# Designing a minibinder against Altered inheritance of mitochondria protein 41

The target is Altered inheritance of mitochondria protein 41 from the Glomeraceae, a family of fungi. The sequence used here may represent a single domain.

Target sequence: MTIIYATRRFSTTSISEETKLSLFTRLKSEIKDGMKRKDQLKLNVVRGILSDITYASKSTSQTTTDGVPTDQEIYATINRAIKRRQESISRFSQAGRNDLVENEQSELNILVSYLPEQMSDNEIEIEVKKFIKKFDISGMKGSKDFSRIMKEIKIDSSKAPRKLVADTVKKVLSDMNK

The binding site is mostly helical. It runs from around target N79 through a short turn at G96, along the next helix to Y114, and into the loop from L115 to Q118. Target E18, R26, E30 and R37 lie at its edge.

The binder has 66 residues and forms three helices.

Starting binder: LMYYIFRMTFEKAQSPKAAYAFFLKQRKIYKENIKNASSEEQARNFRRFLRIAEEFIEEAKEKISQ

This is the structural model for those sequences.
Amino acid sequence: MTIIYATRRFSTTSISEETKLSLFTRLKSEIKDGMKRKDQLKLNVVRGILSDITYASKSTSQTTTDGVPTDQEIYATINRAIKRRQESISRFSQAGRNDLVENEQSELNILVSYLPEQMSDNEIEIEVKKFIKKFDISGMKGSKDFSRIMKEIKIDSSKAPRKLVADTVKKVLSDMNK
Amino acid sequence: LMYYIFRMTFEKAQSPKAAYAFFLKQRKIYKENIKNASSEEQARNFRRFLRIAEEFIEEAKEKISQ
Repeated sequence: MTIIYATRRFSTTSISEETKLSLFTRLKSEIKDGMKRKDQLKLNVVRGILSDITYASKSTSQTTTDGVPTDQEIYATINRAIKRRQESISRFSQAGRNDLVENEQSELNILVSYLPEQMSDNEIEIEVKKFIKKFDISGMKGSKDFSRIMKEIKIDSSKAPRKLVADTVKKVLSDMNK
Repeated sequence: LMYYIFRMTFEKAQSPKAAYAFFLKQRKIYKENIKNASSEEQARNFRRFLRIAEEFIEEAKEKISQ
């Protein structure tokens, strides 16, 4: 009963740690899954993320408290990787290099899949209309409402870029002016 | 985010026909990714990507038929 119970106590401790799973732990699990499935594309992307995180943690005193990167630090790394690939896609598209566009897009798909669920343009528009309707007490005329709406609207910037939200607000206000 | 990326890709494409071919390939990839997803959250993301790709497929068709 001694050795087996010690192993089961480790399993119970693992359950507690599992309920606090970080994105970092998930990414390490993705390495294991990619090796099992021989998914080289996933392995390249995830290993790149982990390498970038390791490099950032060695740069300055701004490291994680216990040497484990936070989800926010990992999201920042993923967003930088997305931006670089988006720029490459733009250049390769204009050059007619569809083979390179497809390669960059394949990596981009994996990177974006680790972010929180992103809102669609329709979902952003629905939320924008809800907020505008909710604050429609004084009538909705004039460009000054844009600034007030942008300050008060509560859309998670990790789920929808602020530029996209701003463009949607401008569209909805324009539609309301006929 | 993916809609914004696809918008830029569509506008930078050499032709509506080139964009159409690209988005058809993405649709095929996302259908496979949904089947092979490691979690329900990842499957939901790929289902969203699929819906977005289908919107751009239809837009490209309209441009081609002009």

Binder helix 1 initially rests against target Q86, L108 and V112, helix 2 follows target V101 to N109, and helix 3 covers target V112, S113 and E117. Each candidate is made from the running best and compared with it, and every mutation is in the binder. All structures and binding effects described here come from computation, not from measurement.

## Helix 1 and its flanking loops

Adding I5M+M8Y+R44T to the starting binder should make binding much weaker. Beforehand, binder I5 sits against target Q86 and L108, while M8 has no lasting contact and R44 only grazes target E117. Afterwards, the complex cannot be modelled reliably. Exchanging a branched isoleucine for a flexible methionine may loosen the fit, but the three mutations cannot be judged separately. The starting design remains the running best.

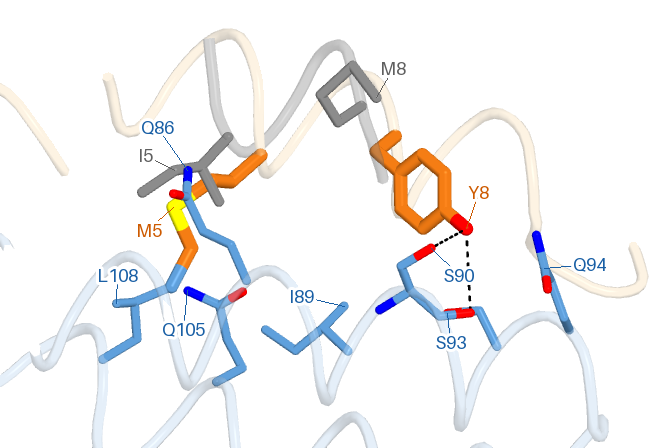
I5M and M8Y near target Q86, I89 and L108, with old side chains in gray, new ones in orange and target residues in blue. These views use one predicted model apiece and draw its polar contacts as dashes; only those that persist from model to model count as bonds in the text.

The predicted binding call for Q14T is a loss. In the loop after binder helix 1, glutamine lies against target G96, whereas the shorter threonine meets target Q94. The binder shifts, and its I5 leaves target L108 for I82. Threonine may lack the reach to hold the original arrangement, and the mutation is dropped.

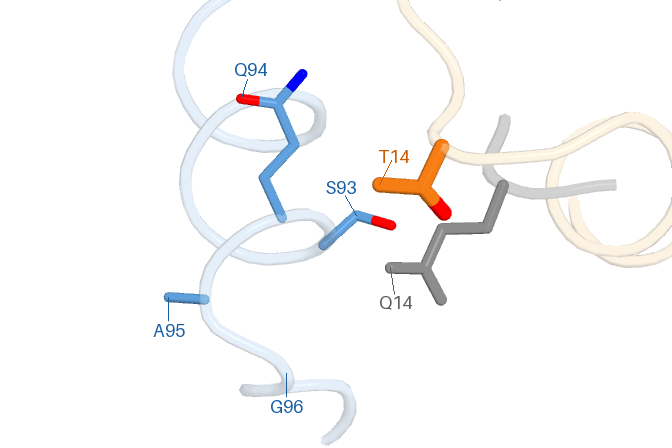
Q14T beside target S93, Q94, A95 and G96.

L1E+F6V+R44S is predicted to be a large loss for binding. Binder L1 originally touches the nonpolar target residues I82 and P161, while F6 in helix 1 and R44 in helix 3 only brush target Q105 and E117. No dependable pose emerges for the candidate. A charge beside nonpolar groups could be costly, as could a smaller side chain within the binder's fold. None of the three is kept.

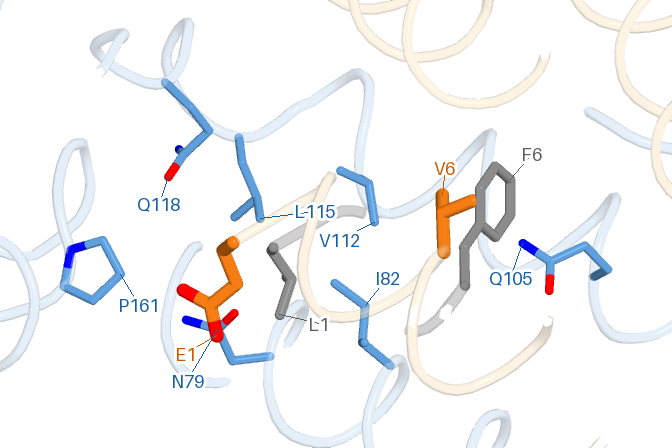
L1E and F6V with target I82, Q105 and P161.

## Positions along the three helices

The prediction for N33Q is an improvement. This position in binder helix 2 has no stable contact with the target as either asparagine or glutamine, so the interface does not explain the gain. Glutamine generally suits a helix better than asparagine and may steady the binder itself. N33Q enters the running best.

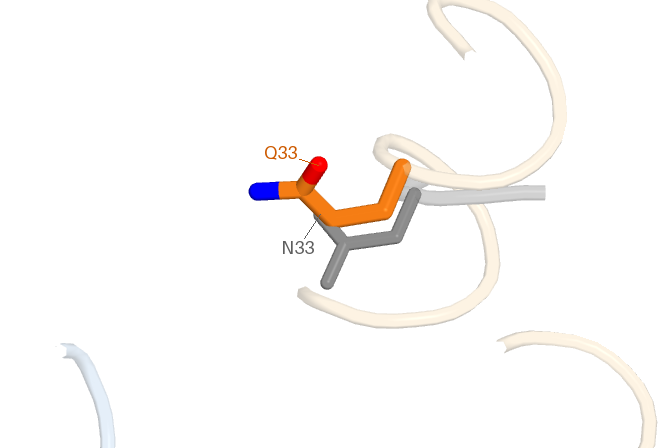
N33Q, with no target residue close enough to be drawn.

As a variant of the running best, F49I is expected to be a far weaker binder. The phenylalanine in binder helix 3 covers target V112 and S113, and with isoleucine the binder finds no convincing placement. Both side chains are hydrophobic, which suggests that the size and flat shape of the ring matter here. F49 stays.

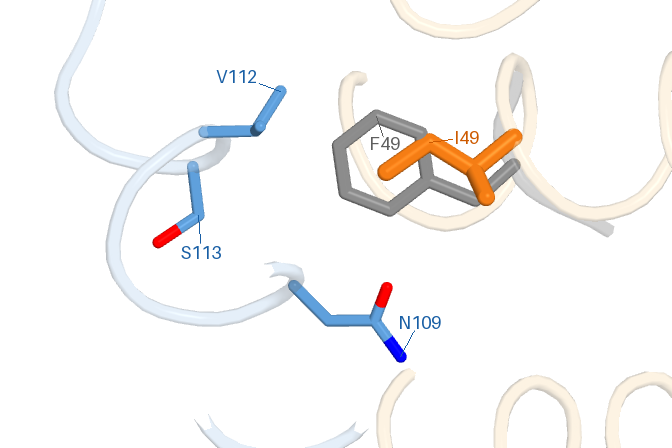
F49I opposite target N109, V112 and S113.

If the binder is given L1Q+T9Y+K12T, it will likely bind the target better. In helix 1, T9 scarcely reaches target I89 and S93, but Y9 lies against both and extends to target V101. At the binder's tip, Q1 trades leucine's contact with target I82 for one with V112 and stays beside Q118. Binder T12 gives up lysine's hydrogen bond to target S90 while keeping a backbone hydrogen bond to S93.

The salt bridge from binder R48 to target E117 also disappears. A tyrosine ring covering exposed nonpolar surface is a plausible source of the gain, although the credit belongs to the set. All three mutations are carried forward.

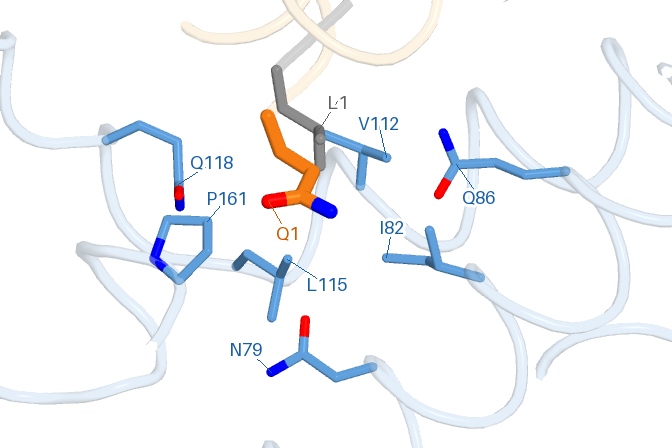
L1Q near target I82, V112 and Q118.

Adding I5P+N45R should weaken binding greatly. Binder I5 in helix 1 contacts target Q86 and L108, and N45 in helix 3 hydrogen-bonds to the backbone of target S113. With both replaced, the modelled pose is too uncertain to interpret. Proline lacks the backbone NH used in helical hydrogen bonding, and arginine is much longer than asparagine, so either could disturb the fit. The pair is rejected.

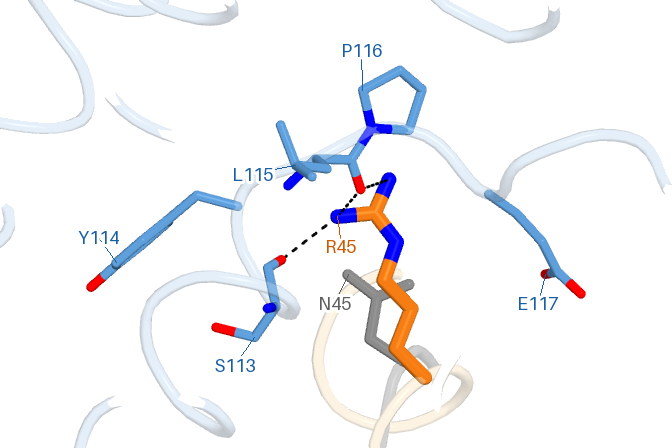
N45R beside target S113, L115 and E117.

The computed call for Q1F+M2E+F22L is a large loss. Binder F1 reaches target I82 and P161 and forms a backbone hydrogen bond with M119. However, E2 abandons methionine's contacts with target N109 and V112 for Q118. In helix 2, L22 only skims target Q105, where phenylalanine covers both Q105 and V101. The pose moves, and binder Y9 also leaves target V101. Uncovering these valines may outweigh the new contacts, and the running best is unchanged.

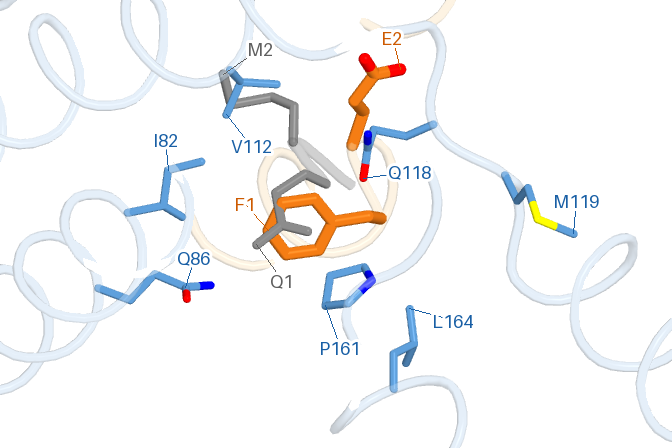
Q1F and M2E with target I82, V112, Q118, M119 and P161.

I5P alone is a predicted loss for binding. Proline retains isoleucine's contacts with target Q86 and L108 and adds I89. Yet the binder shifts, losing the backbone hydrogen bond from T12 to target S93 and the packing of Q26 against target Q105. Proline may alter the start of helix 1 enough to misalign these positions, so I5 is retained. The larger loss with I5P+N45R suggests that arginine carries a further cost.

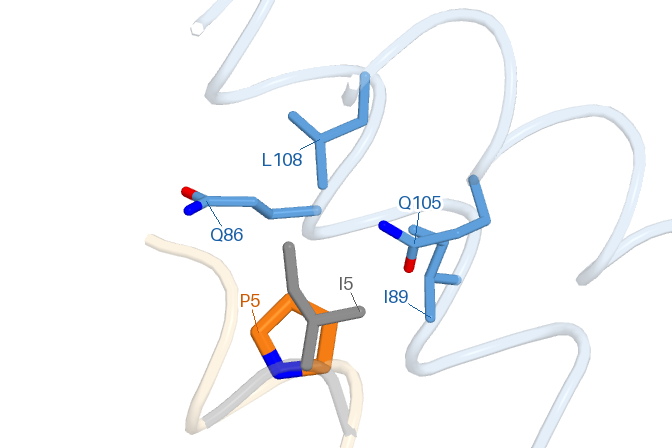
I5P near target Q86, I89 and L108, with the old binder superimposed on the new pose.

M8L comes out as an essentially neutral change in predicted binding. Methionine and leucine at this helix 1 position both make only glancing contact with target Q86, although binder Q1 loses touch with target Q118. A peripheral position can plausibly accept either hydrophobic side chain. The running best keeps M8.

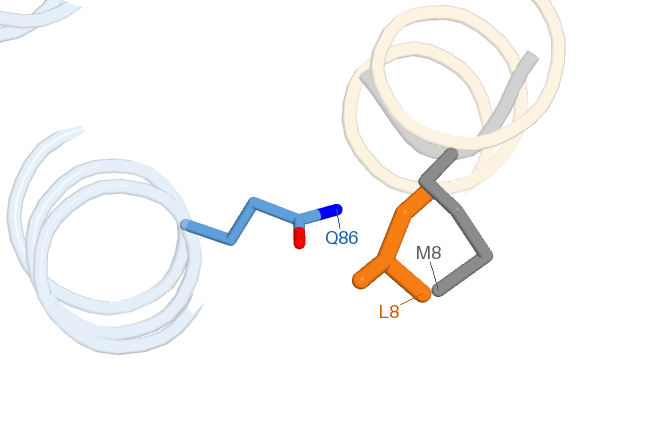
M8L beside target Q86.

As a variant of the running best, Q1F+A37L is modelled as a weaker binder. F1 exchanges glutamine's contact with target V112 for L115 and remains against Q118. In the loop after binder helix 2, A37 grazes target R37, but L37 finds no lasting partner. Binder Q42 gains a contact with target Y114. These changes do not clearly explain the loss, though hydrophobic bulk left exposed is one possibility. Neither mutation is adopted.

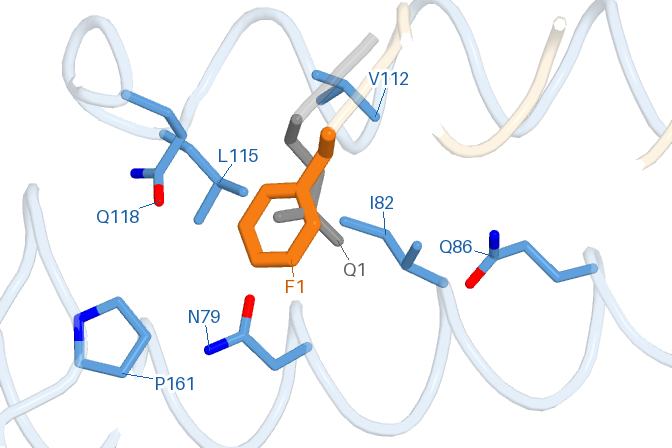
Q1F among target V112, L115 and Q118.

If the binder is given Y30L, it will likely bind about as well as before. Tyrosine in helix 2 both touches and hydrogen-bonds to target N109, while leucine keeps only the packing. The pose adjusts, adding hydrogen bonds from binder Q1 and Y4 to target N79 and D121, respectively, but separating binder Y9 from target V101. The gains and losses may cancel. Y30 remains in place.

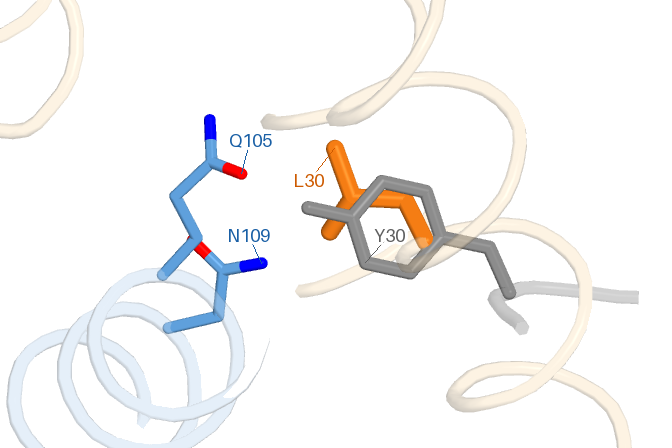
Y30L facing target Q105 and N109.

Adding Y9F+K25M+E40R is expected to make binding much weaker. Without its hydroxyl, the ring at binder position 9 keeps target I89 but loses S93 and V101. In helix 2, K25 forms a salt bridge with target E102, which the uncharged M25 hardly touches. R40 in helix 3 adds only a marginal contact with target E18. Both the reduced ring contact and the missing charge pair could contribute, and the candidate is discarded.

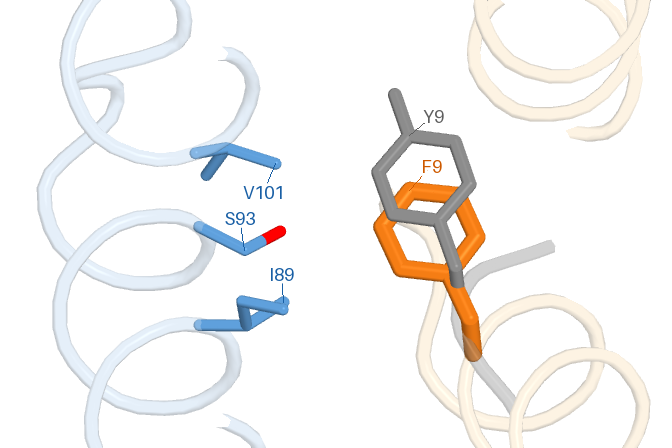
Y9F against target I89, S93 and V101.

## Helix 3 and its surroundings

The predicted call for F49W is a large loss. Tryptophan keeps phenylalanine's contacts with target V112 and S113 and adds N109, and binder R48 regains its salt bridge with target E117. However, binder N45 loses its hydrogen bond to the target S113 backbone, and Q26 parts from target Q105. The larger ring may displace its neighbours. Together with F49I, this points to a space closely matched to phenylalanine, which is kept.

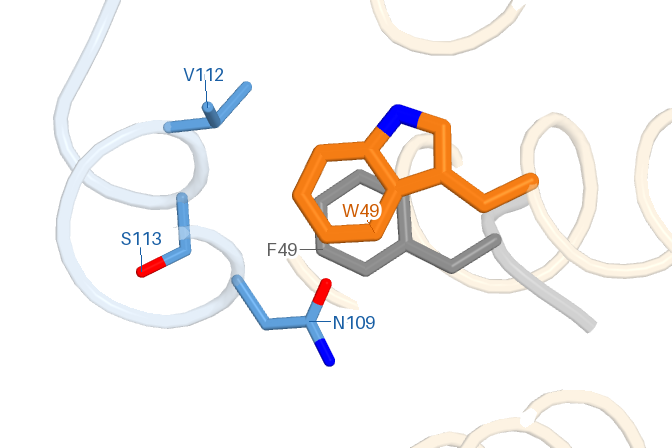
F49W against target N109, V112 and S113.

I29K+S38Y+E41N is computed to be a large loss for binding. In the running best, I29 in helix 2 brushes target N109, the loop residue S38 hydrogen-bonds to target E30, and E41 in helix 3 forms a salt bridge with target R26. The candidate yields no trustworthy pose. Tyrosine might crowd the loop, or lysine might fit poorly between the helices of the two proteins, but the cause is unresolved. All three are set aside.

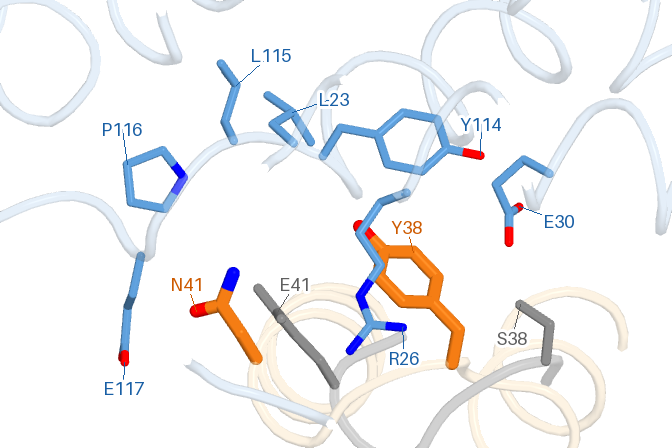
S38Y and E41N near target R26, E30 and L115.

The forecast for I29T+E41Q is an improvement. Like isoleucine, binder T29 only grazes target N109. Q41 exchanges glutamate's salt bridge with target R26 for a hydrogen bond to the backbone of target L115. Binder N45 now bonds to the L115 backbone too, and Q42 settles against target S113, while Q1 leaves target V112.

Unlike glutamate, glutamine can donate a hydrogen bond to a backbone carbonyl, which may help seat helix 3 on this loop. Its effect is not isolated from that of I29T, and both join the running best.

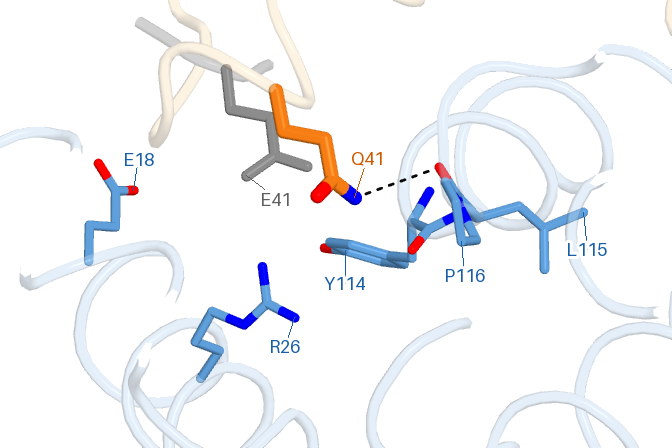
E41Q with target R26, Y114 and L115.

On this updated running best, I5P+N45R gives a far weaker predicted binder. R45 preserves asparagine's hydrogen bonds to the backbone of target S113 and L115 and adds contact with E117. In helix 1, however, P5 keeps target L108 but loses Q86. Binder Y9 leaves target I89, and A13 and Q14 lose their hydrogen bonds to target S93. The lost contacts are consistent with proline disturbing helix 1, though arginine may share responsibility. The pair is not kept.

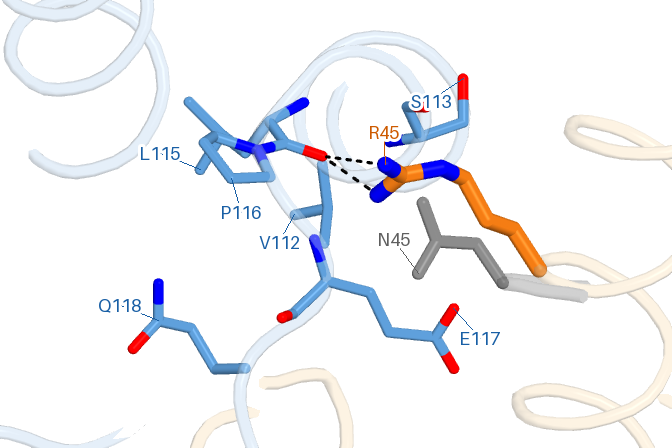
N45R alongside target S113, L115 and E117.

## What the target wants from a binder

The best design overall carries L1Q+T9Y+K12T+I29T+N33Q+E41Q. It has a confidently modelled interface and is predicted to bind far better than the starting design.

Final binder: QMYYIFRMYFETAQSPKAAYAFFLKQRKTYKEQIKNASSEQQARNFRRFLRIAEEFIEEAKEKISQ

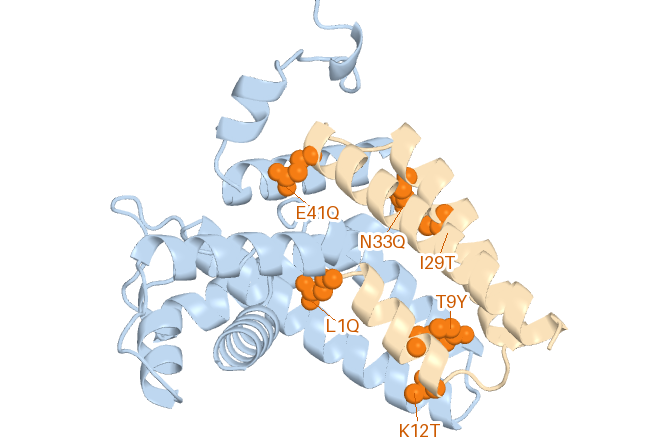
The final complex, with the target in pale blue, the binder in pale orange and side chains that differ from the start as orange spheres.

The predictions favor well-fitted hydrophobic and aromatic side chains over the target's exposed nonpolar residues. Binder I5 covers target Q86 and L108, Y9 spans target I89, S93 and V101, and F49 lies on target V112 and S113. Binder M2 and F22 add cover at target V112 and V101, respectively, although neither is tested alone.

Polar groups surround this core in the favored design. Binder residues 12 to 14 hydrogen-bond around target S93, with glutamine preferred to threonine at 14. The amides of binder Q41, Q42 and N45 engage target S113 and L115, including their backbone. Binder K25 pairs with target E102, and R44 and R48 pair with target E117. Binder Q26 and Y30 hydrogen-bond to target N109, though leucine serves about equally at 30, as it does at 8. Away from the target, glutamine is preferred to asparagine at binder position 33.

The predictions argue most directly against proline at binder position 5 and against isoleucine or tryptophan at 49. Arginine at 45 and the removal of the lysine at 25 also call for caution, though that evidence comes only from combined mutations. An added contact is not enough if the new side chain pulls its neighbours away from the target.